The target is a bacterial DUF4440 domain-containing protein, possibly a single domain of it, and the binder is a 125-residue nanobody (VHH).

Target sequence: MKVKVLSIKPLTEDVAIVLTASGAGKDATIRYEKLQTLMMIRRSDRWTCAAFQNTDMSPRAKSLYNSSQ

Starting nanobody: QVQLVESGGGSVQAGGSLRLSCAASGQTNKVYAYGWFRQAPGKEREGVAALNILLDATYYADSVKGRFTVSLDNAKNTVYLQMNSLKPEDTALYYCAASRKVDVVGTRREDFAYWGQGTQVTVSA

Predicted starting complex, target first:
């Protein structure tokens, strides 16, 4: 299994949204199939995940993302 | 390079509908978002609608919610803006835009790097 960080978007200095993609395979055979959205919050100098969603990529998203690798 | 060509503009009476099209060509396999913007004379260009392909999400300006719909035909690489219940305030030059960013949220002009030449929409009272 492979997870790739797609973006980290700070909303405030203590809140960030992290977008990741995950898939199976190795190197050129990796097929990304799921997206993860994490709401990260910082409390007392520690980052924790306050909310998490794991969803299937739409067929359109799968086709676009995997073809652009 | 991504090229964008808008069409479908015209004149319509208030309450009417129009459908704008934006044909995308070039390196469209690296485009993760499309947007529609508009500019009325003497005003700044403002965001109208956007679609993030990766997140499968759409965004709208408050002034057009419930009236306008953005969509994408993957097979034709064509983005549409269906505009219903048009008002004189919707009169503007409408631009199609594209972004390579994976995390576009909302209709921020700064997120889009590629732009069409625009198509005029005129709504008479």
């Amino acid at each position: 299994m492979k997870v790739k960080v797609l973006s980290i978007k700070p909303l405030t200095e203590d809140v960030a949204i992290v977008l990741t993609a995950s898939g199976a395979g190795k190197d050129a055979t990796i097929r990304y199939e799921k997206l993860q959205t994490l709401m990260m919050i910082r409390r007392s100098d520690r980052w924790t995940c306050a909310a998490f969603q794991n969803t299937d990529m739409s067929p359109r998203a799968k086709s676009l993302y995997n073809s652009s690798q | 390079q991504v090229q964008l060509v808008e069409s479908g503009g015209g004149s319509v009476q208030a309450g009417g509908s129009l459908r704008l099209s934006c044909a995308a060509s070039g390196q469209t396999n690296k485009v993760y978002a499309y947007g529609w913007f508009r500019q009325a004379p003497g005003k700044e260009r403002e965001g109208v609608a956007a679609l993030n392909i990766l997140l499968d999400a759409t965004y709208y300006a408050d002034s057009v919610k419930g009236r306008f719909t953005v969509s994408l035909d993957n097979a034709k690489n064509t983005v549409y803006l269906q505009m219903n219940s048009l008002k004189p305030e919707d009169t503007a030059l409408y631009y199609c835009a594209a972004s390579r960013k994976v995390d576009v949220v909302g209709t921020r002009r700064e997120d889009f790097a590629y732009w069409g030449q625009g198509t005029q929409v005129t709504v008479s009272a």

The site spanned the target's strand residues L6, S7, K9, L19 and L35, helical residues R60, A61, L64, Y65 and N66, and nearby loop residues including M57, S58 and S67. Numbering is sequential along each chain, with no antibody scheme applied. All structures and binding effects described here were predicted by computer, and none was measured in a laboratory.

Round 1 applied N29->M/Y32->M/L54->I/L55->M to the starting nanobody. In CDR1, N29 had grazed the target's L64 and S68, while Y32 had packed against L64 and Y65 and hydrogen-bonded to S68. In CDR2, L54 had rested on the target's L35 and Y65, and L55 on L19. Predicted binding was weaker, and the variant had no reliable placement. Losing an aromatic ring while reshaping both leucines may have spoiled the hydrophobic fit.

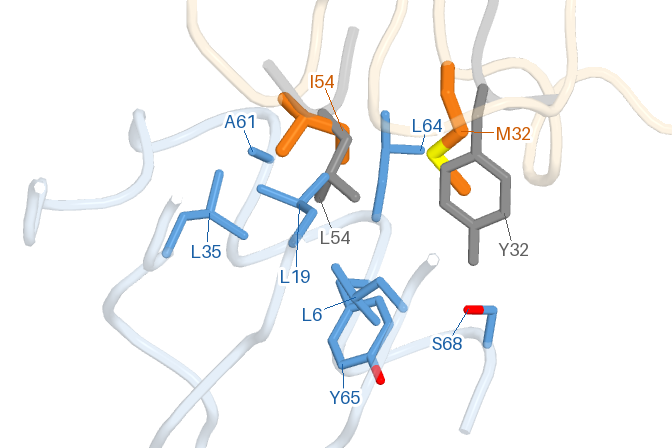
Binder mutations L54->I and Y32->M near target L35, L64 and Y65, with old side chains in gray, new ones in orange and target residues in blue. In every panel, a dashed line is a polar contact in that particular model; the discussion ignores those that don't recur across predictions.

Round 2 changed CDR3 of the starting design with R100->K/K101->N/V102->I/D103->A. R100 and K101 had made no lasting contact, V102 had leaned on the target's L6, and D103 had hydrogen-bonded to S7 and, through a backbone bond, to K9. This was a poorer predicted binder, with an uncertain pose. Alanine cannot form side-chain hydrogen bonds, which made the loss of D103 one plausible cause.

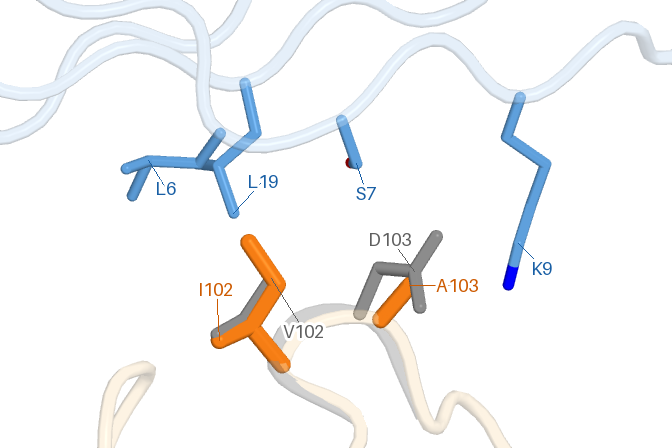
Binder mutations D103->A and V102->I, overlaid on the earlier design's pose beside target L6, S7 and K9.

Round 3 introduced V31->W/L54->W. V31 in CDR1 had only brushed the target's L64, whereas L54 had sat against L35 and Y65. Predicted binding weakened, and no dependable complex emerged. Tryptophan may have been too bulky for the space at 54, although its partner mutation could also have contributed.

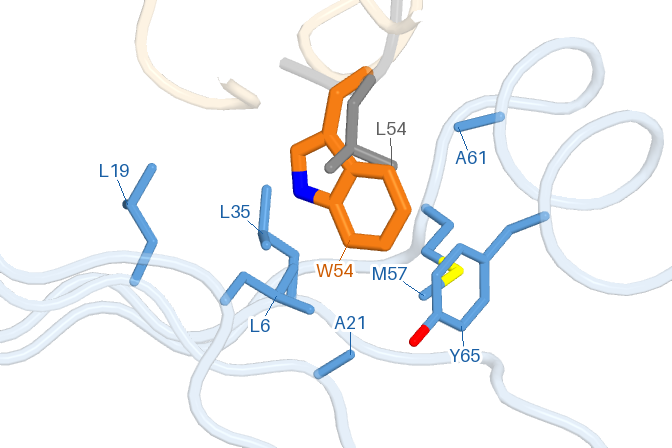
Binder mutation L54->W among target L6, L35, M57 and Y65.

Round 4 paired N29->V/Y32->W in CDR1, replacing the asparagine that skimmed the target's L64 and S68 and the tyrosine that lay on L64 and Y65 and bonded to S68. Predicted binding was stronger, and this became the running best. W32 kept the packing without the hydrogen bond, and V29 just reached S68. In the binder's framework, L72 gained a backbone hydrogen bond to the target's R60 and N74 packed on L64, while binder I53 eased off R60. The broader indole ring may have covered the helix better, but the two mutations were not separated.

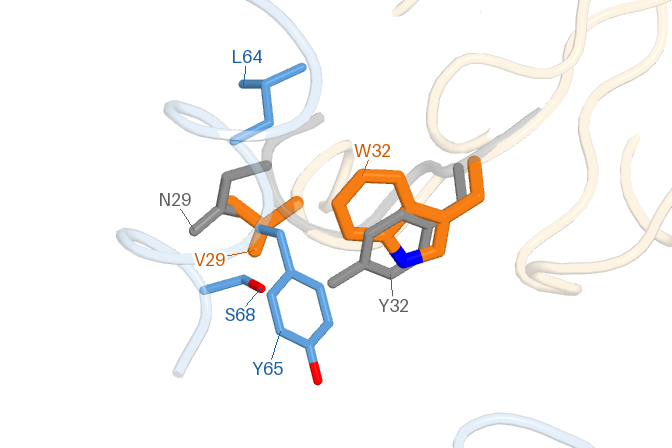
Binder mutations Y32->W and N29->V beside target L64, Y65 and S68.

Round 5 added W32->F/L51->I/V102->W/D103->G to that design. W32 had covered the target's L64 and Y65, L51 in CDR2 had grazed R60, V102 had touched L6, and D103 had held S7 and K9. The variant was a much poorer predicted binder and could not be placed with confidence. Changing the contacts with helix and strand together probably left too little to orient it.

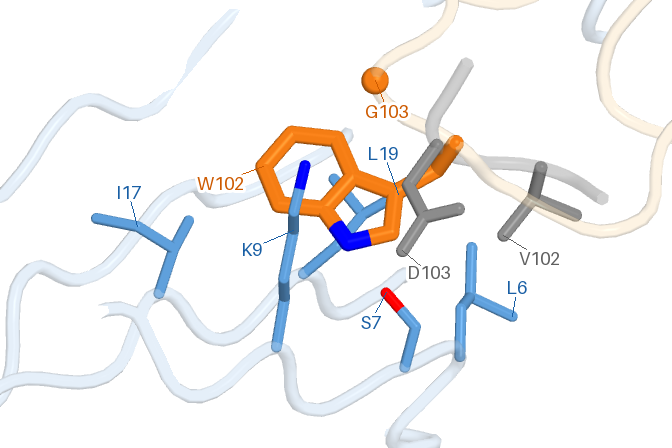
Binder mutations V102->W and D103->G near target L6, S7 and K9.

Round 6 tried V31->I/W32->Y. V31 had by then no persistent contact, and W32 lay against the target's L64 and Y65. Predicted binding was far weaker, with no trustworthy pose. Tyrosine had supported a complex in the starting design, so the size of the drop may have depended on the neighboring V29 or I31.

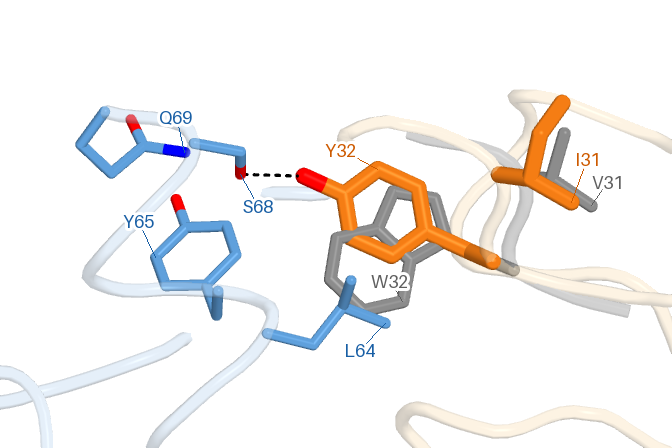
Binder mutations W32->Y and V31->I near target L64, Y65 and S68.

Round 7 combined W32->Y/D103->L, altering the ring on the target's L64 and Y65 and the aspartate bonded to S7 and K9. Predicted binding became much weaker, and the arrangement of the chains was unresolved. A leucine offers nothing polar to a serine and a lysine, which may have compounded any cost of the smaller ring.

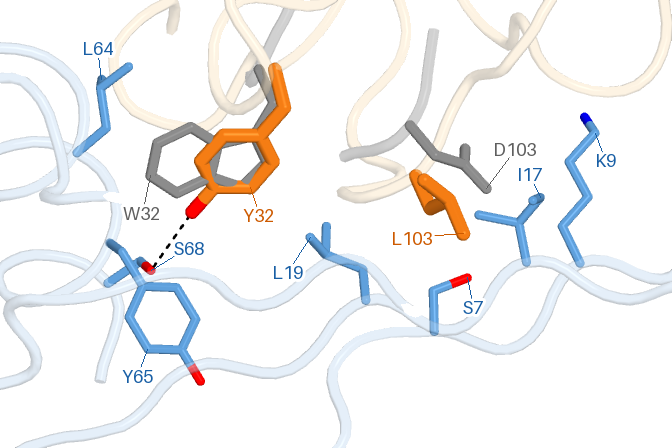
Binder mutations D103->L and W32->Y with target S7, K9, L64 and Y65.

In round 8 the mutations were W32->I/I53->D. W32 had packed on the target's L64 and Y65, and I53 in CDR2 had lightly touched A61 and L64. A far poorer predicted binder resulted, lacking a settled pose. Removing the ring and placing a charge beside nonpolar residues could each have disfavored contact with the helix.

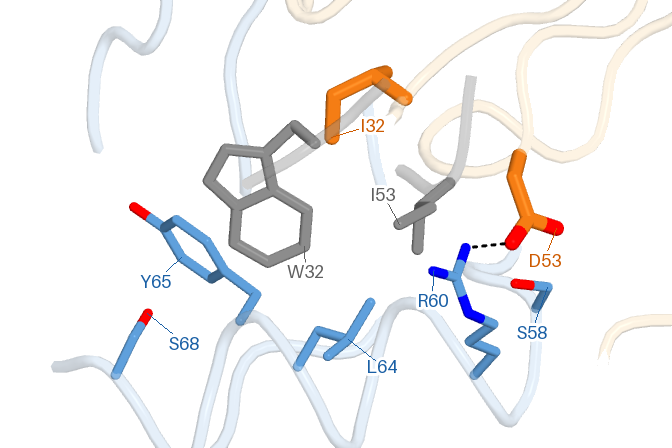
Binder mutations I53->D and W32->I near target R60, L64 and Y65.

Round 9 made W32->Y/D103->W, again at the residues facing the target's L64 and Y65 and its S7 and K9. Predicted binding was far weaker, and no convincing placement was found. Extra bulk at 103 apparently did not compensate for the lost aspartate, though the shared W32->Y kept this round and round 7 from isolating that position.

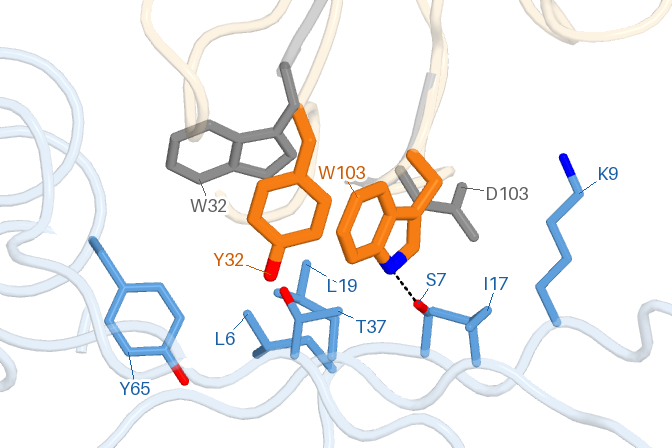
Binder mutations D103->W and W32->Y with target S7, K9, L19 and Y65.

Round 10 brought in L51->E/L54->M/V105->T/T107->V. L51 had skimmed the target's R60, L54 had packed on L35 and Y65, and CDR3 residues V105 and T107 had made no stable contact. This was a better predicted binder, and all four mutations joined V29 and W32 in the running best. M54 now reached the target's L6 and M57 as well as L35 and Y65, and T105 hydrogen-bonded to K9. E51 and V107 had no consistent partner. Binder I53 settled on R60 and L64, while N74 left L64. A flexible methionine filling the hydrophobic hollow and a new hydroxyl beside the lysine were both plausible contributors.

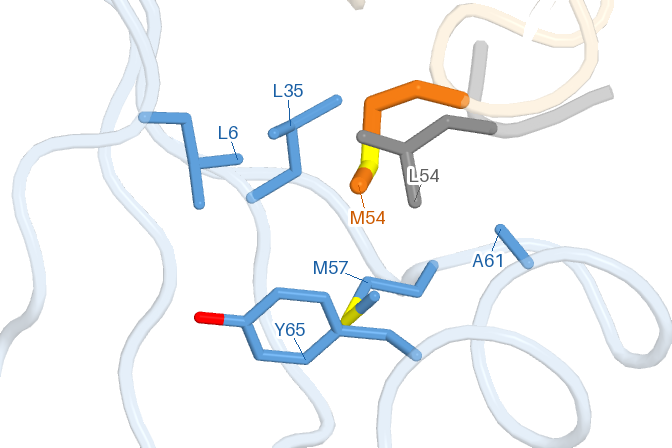
Binder mutation L54->M among target L6, L35, M57, A61 and Y65.

Round 11 tested I53->T/D103->E on the updated design. I53 had rested on the target's R60 and L64, and D103 had packed on S7 and K9 with a backbone hydrogen bond to K9. The predicted binding was much weaker, and the pose became unreliable. Threonine offers less nonpolar surface, and glutamate carries its charge farther out than aspartate, so either could have disturbed the fit.

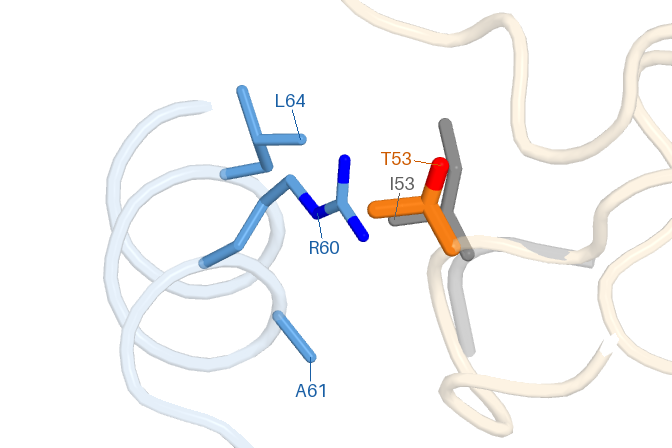
Binder mutation I53->T beside target R60, A61 and L64.

Round 12 introduced V31->Y/D56->N. V31 had been in marginal contact with the target's L64, and D56 in CDR2 had packed on S58. Predicted binding was far stronger, and both mutations were carried into the running best. Y31 and N56 kept essentially the old contacts, but the binder's unchanged K30 now packed on L64 and hydrogen-bonded to the backbone of L64 and Y65. In this design K30 also reached the backbone of S67, and binder E51 formed a salt bridge with R60. Exposed carbonyls at the end of a helix suit a lysine's positive tip, so the gain may have come indirectly, through repositioning of K30.

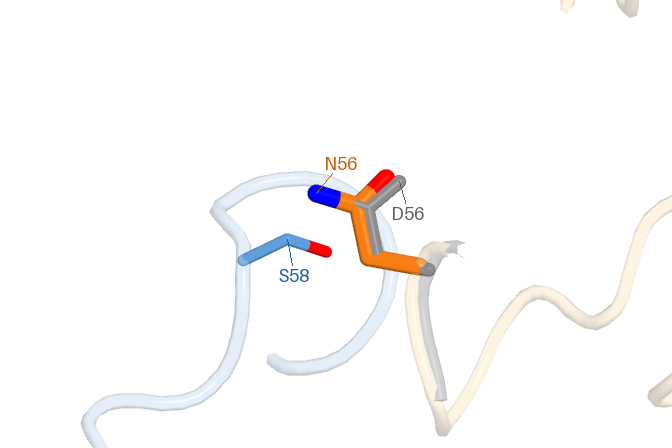
Binder mutation D56->N beside target S58.

Round 13 applied Y31->D/M54->Y/L55->R/D103->N. Y31 had grazed the target's L64, M54 had nestled among L6, L35, M57 and Y65, L55 had touched L19, and D103 had bonded to S7 and K9. The result was a much poorer predicted binder with no well-defined complex. A rigid ring and a charged arginine probably suited the hydrophobic strand surface badly, though four simultaneous mutations obscured the cause.

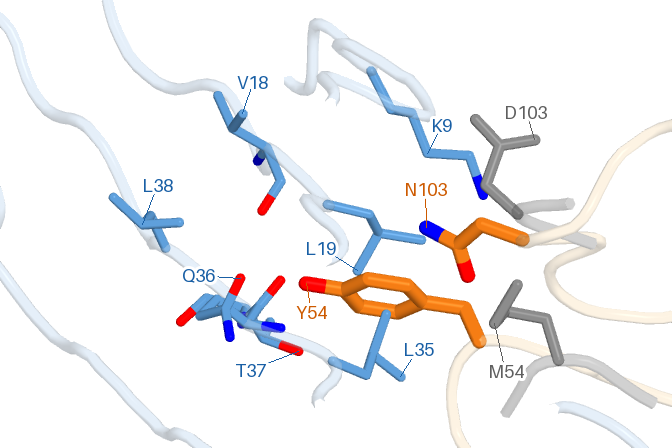
Binder mutations M54->Y and D103->N, overlaid on the earlier design's pose near target K9, L19 and L35.

Round 14 made E51->D/I53->T in CDR2, where E51 had been salt-bridged to the target's R60 and I53 had packed on R60 and L64. Predicted binding was far weaker. D51 only brushed R60, T53 kept R60 but lost L64, and binder K30 lost its hydrogen bonds to the target backbone. Aspartate was probably too short for the salt bridge, and reduced packing may have loosened the hold on the whole helix.

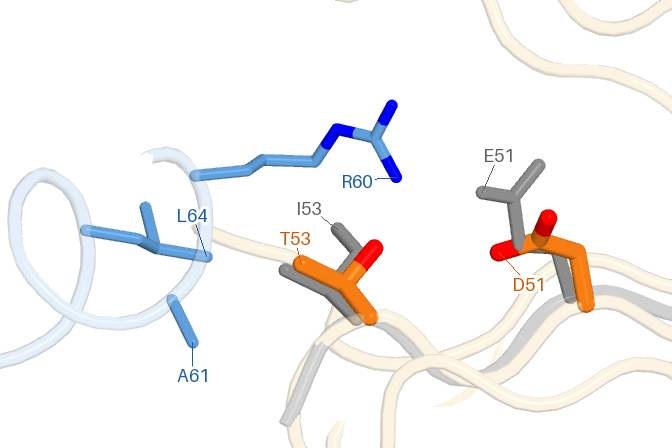
Binder mutations I53->T and E51->D beside target R60, A61 and L64.

Round 15 combined W32->Y/I53->V/L55->W/V102->P. W32 had lain on the target's L64 and Y65, I53 on R60 and L64, L55 on L19, and V102 on L6. This made a far poorer predicted binder. Y32 kept its packing, and W55 spread over L6, L19 and L35 and hydrogen-bonded to T37, but V53 and P102 made only glancing contacts. Elsewhere, binder D103 gained a salt bridge to K9, N77 bonded to R60, and M54 traded L6 for A61. Binder K30 lost its bonds to the L64 and Y65 backbone, and the new contacts seemingly could not offset the losses.

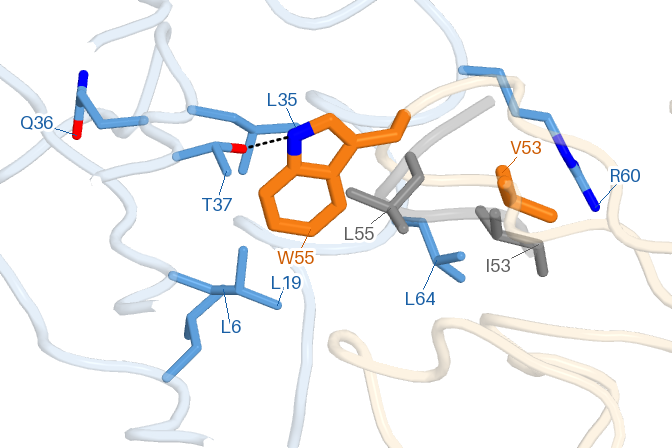
Binder mutations L55->W and I53->V with target L19, L35, T37, R60 and L64.

Round 16 used L55->F/V102->Y, replacing the leucine on the target's L19 and the valine on L6. Predicted binding turned out much weaker. F55 still packed on L19, and Y102 touched both L6 and Y65, yet binder K30 again lost its hydrogen bonds to the target backbone. The larger rings may have shifted the nanobody enough to pull that lysine out of position.

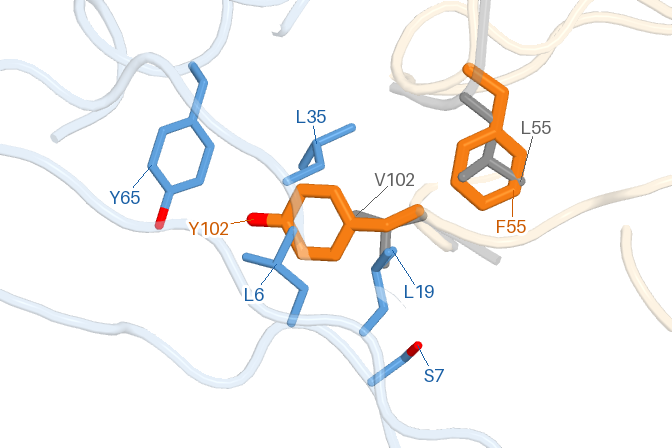
Binder mutations V102->Y and L55->F near target L6, L19 and Y65.

Round 17 changed CDR1 with K30->R/Y31->T. K30 had packed on the target's L64 and bonded to the backbone of L64, Y65 and S67, while Y31 had just touched L64. Predicted binding was weaker. R30 merely grazed S68, and T31 stayed in light contact with L64. Arginine's broad, flat tip may not have fitted where lysine's did, or the loop may have needed Y31 for support.

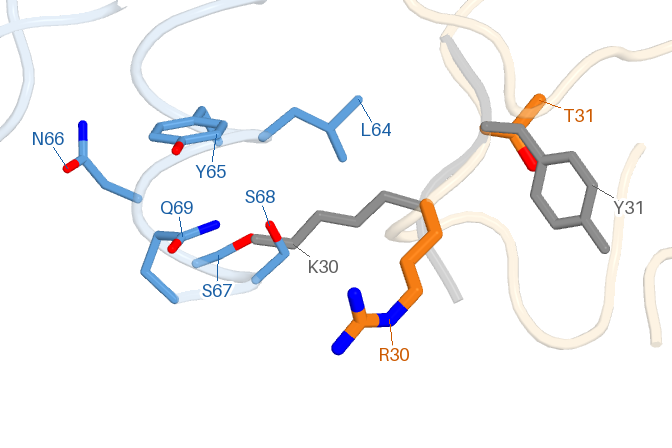
Binder mutations K30->R and Y31->T beside target L64, Y65, S67 and S68.

The overall best was the round 12 design, a far better predicted binder than the start, with a confidently modelled interface. It carried N29->V/V31->Y/Y32->W/L51->E/L54->M/D56->N/V105->T/T107->V.

Final nanobody: QVQLVESGGGSVQAGGSLRLSCAASGQTVKYWAYGWFRQAPGKEREGVAAENIMLNATYYADSVKGRFTVSLDNAKNTVYLQMNSLKPEDTALYYCAASRKVDVTGVRREDFAYWGQGTQVTVSA

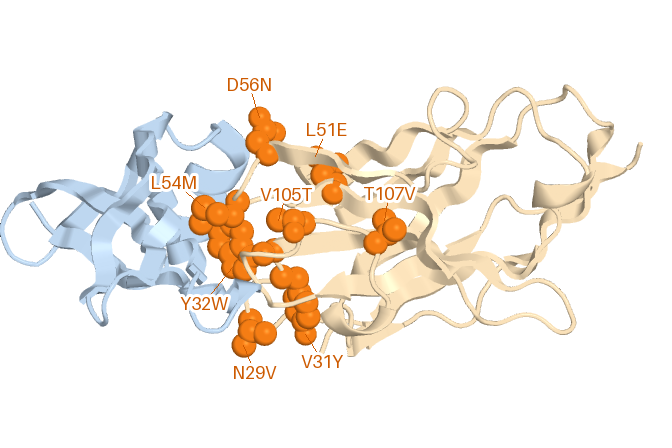
The final complex, with the target in pale blue, the binder in pale orange and side chains that differ from the start as orange spheres.

The predictions favored a binder that held the target's helix and strands together, although every round mixed mutations, so individual preferences remained inferences. On the helix, they favored lysine at binder position 30 for the backbone of L64, Y65 and S67, tryptophan at 32 on L64 and Y65, and isoleucine at 53 on R60 and L64. The target's R60 was met by a glutamate at 51, long enough for a salt bridge, and by framework L72. Binder Y31 and N56 accompanied the largest gain despite modest contacts of their own.

Toward the strands, the predictions favored a flexible methionine at 54 among the target's L6, L35, M57 and Y65, with moderately sized aliphatic residues, L55 and V102, on L19 and L6. The polar edge at S7 and K9 suited aspartate at 103 and threonine at 105. They disfavored designs with aromatic bulk at 54, 55 or 102, smaller or more polar residues at 53, or any tested replacement of D103. Added contacts did not improve predicted binding when the binder's K30 lost its hold on the end of the helix.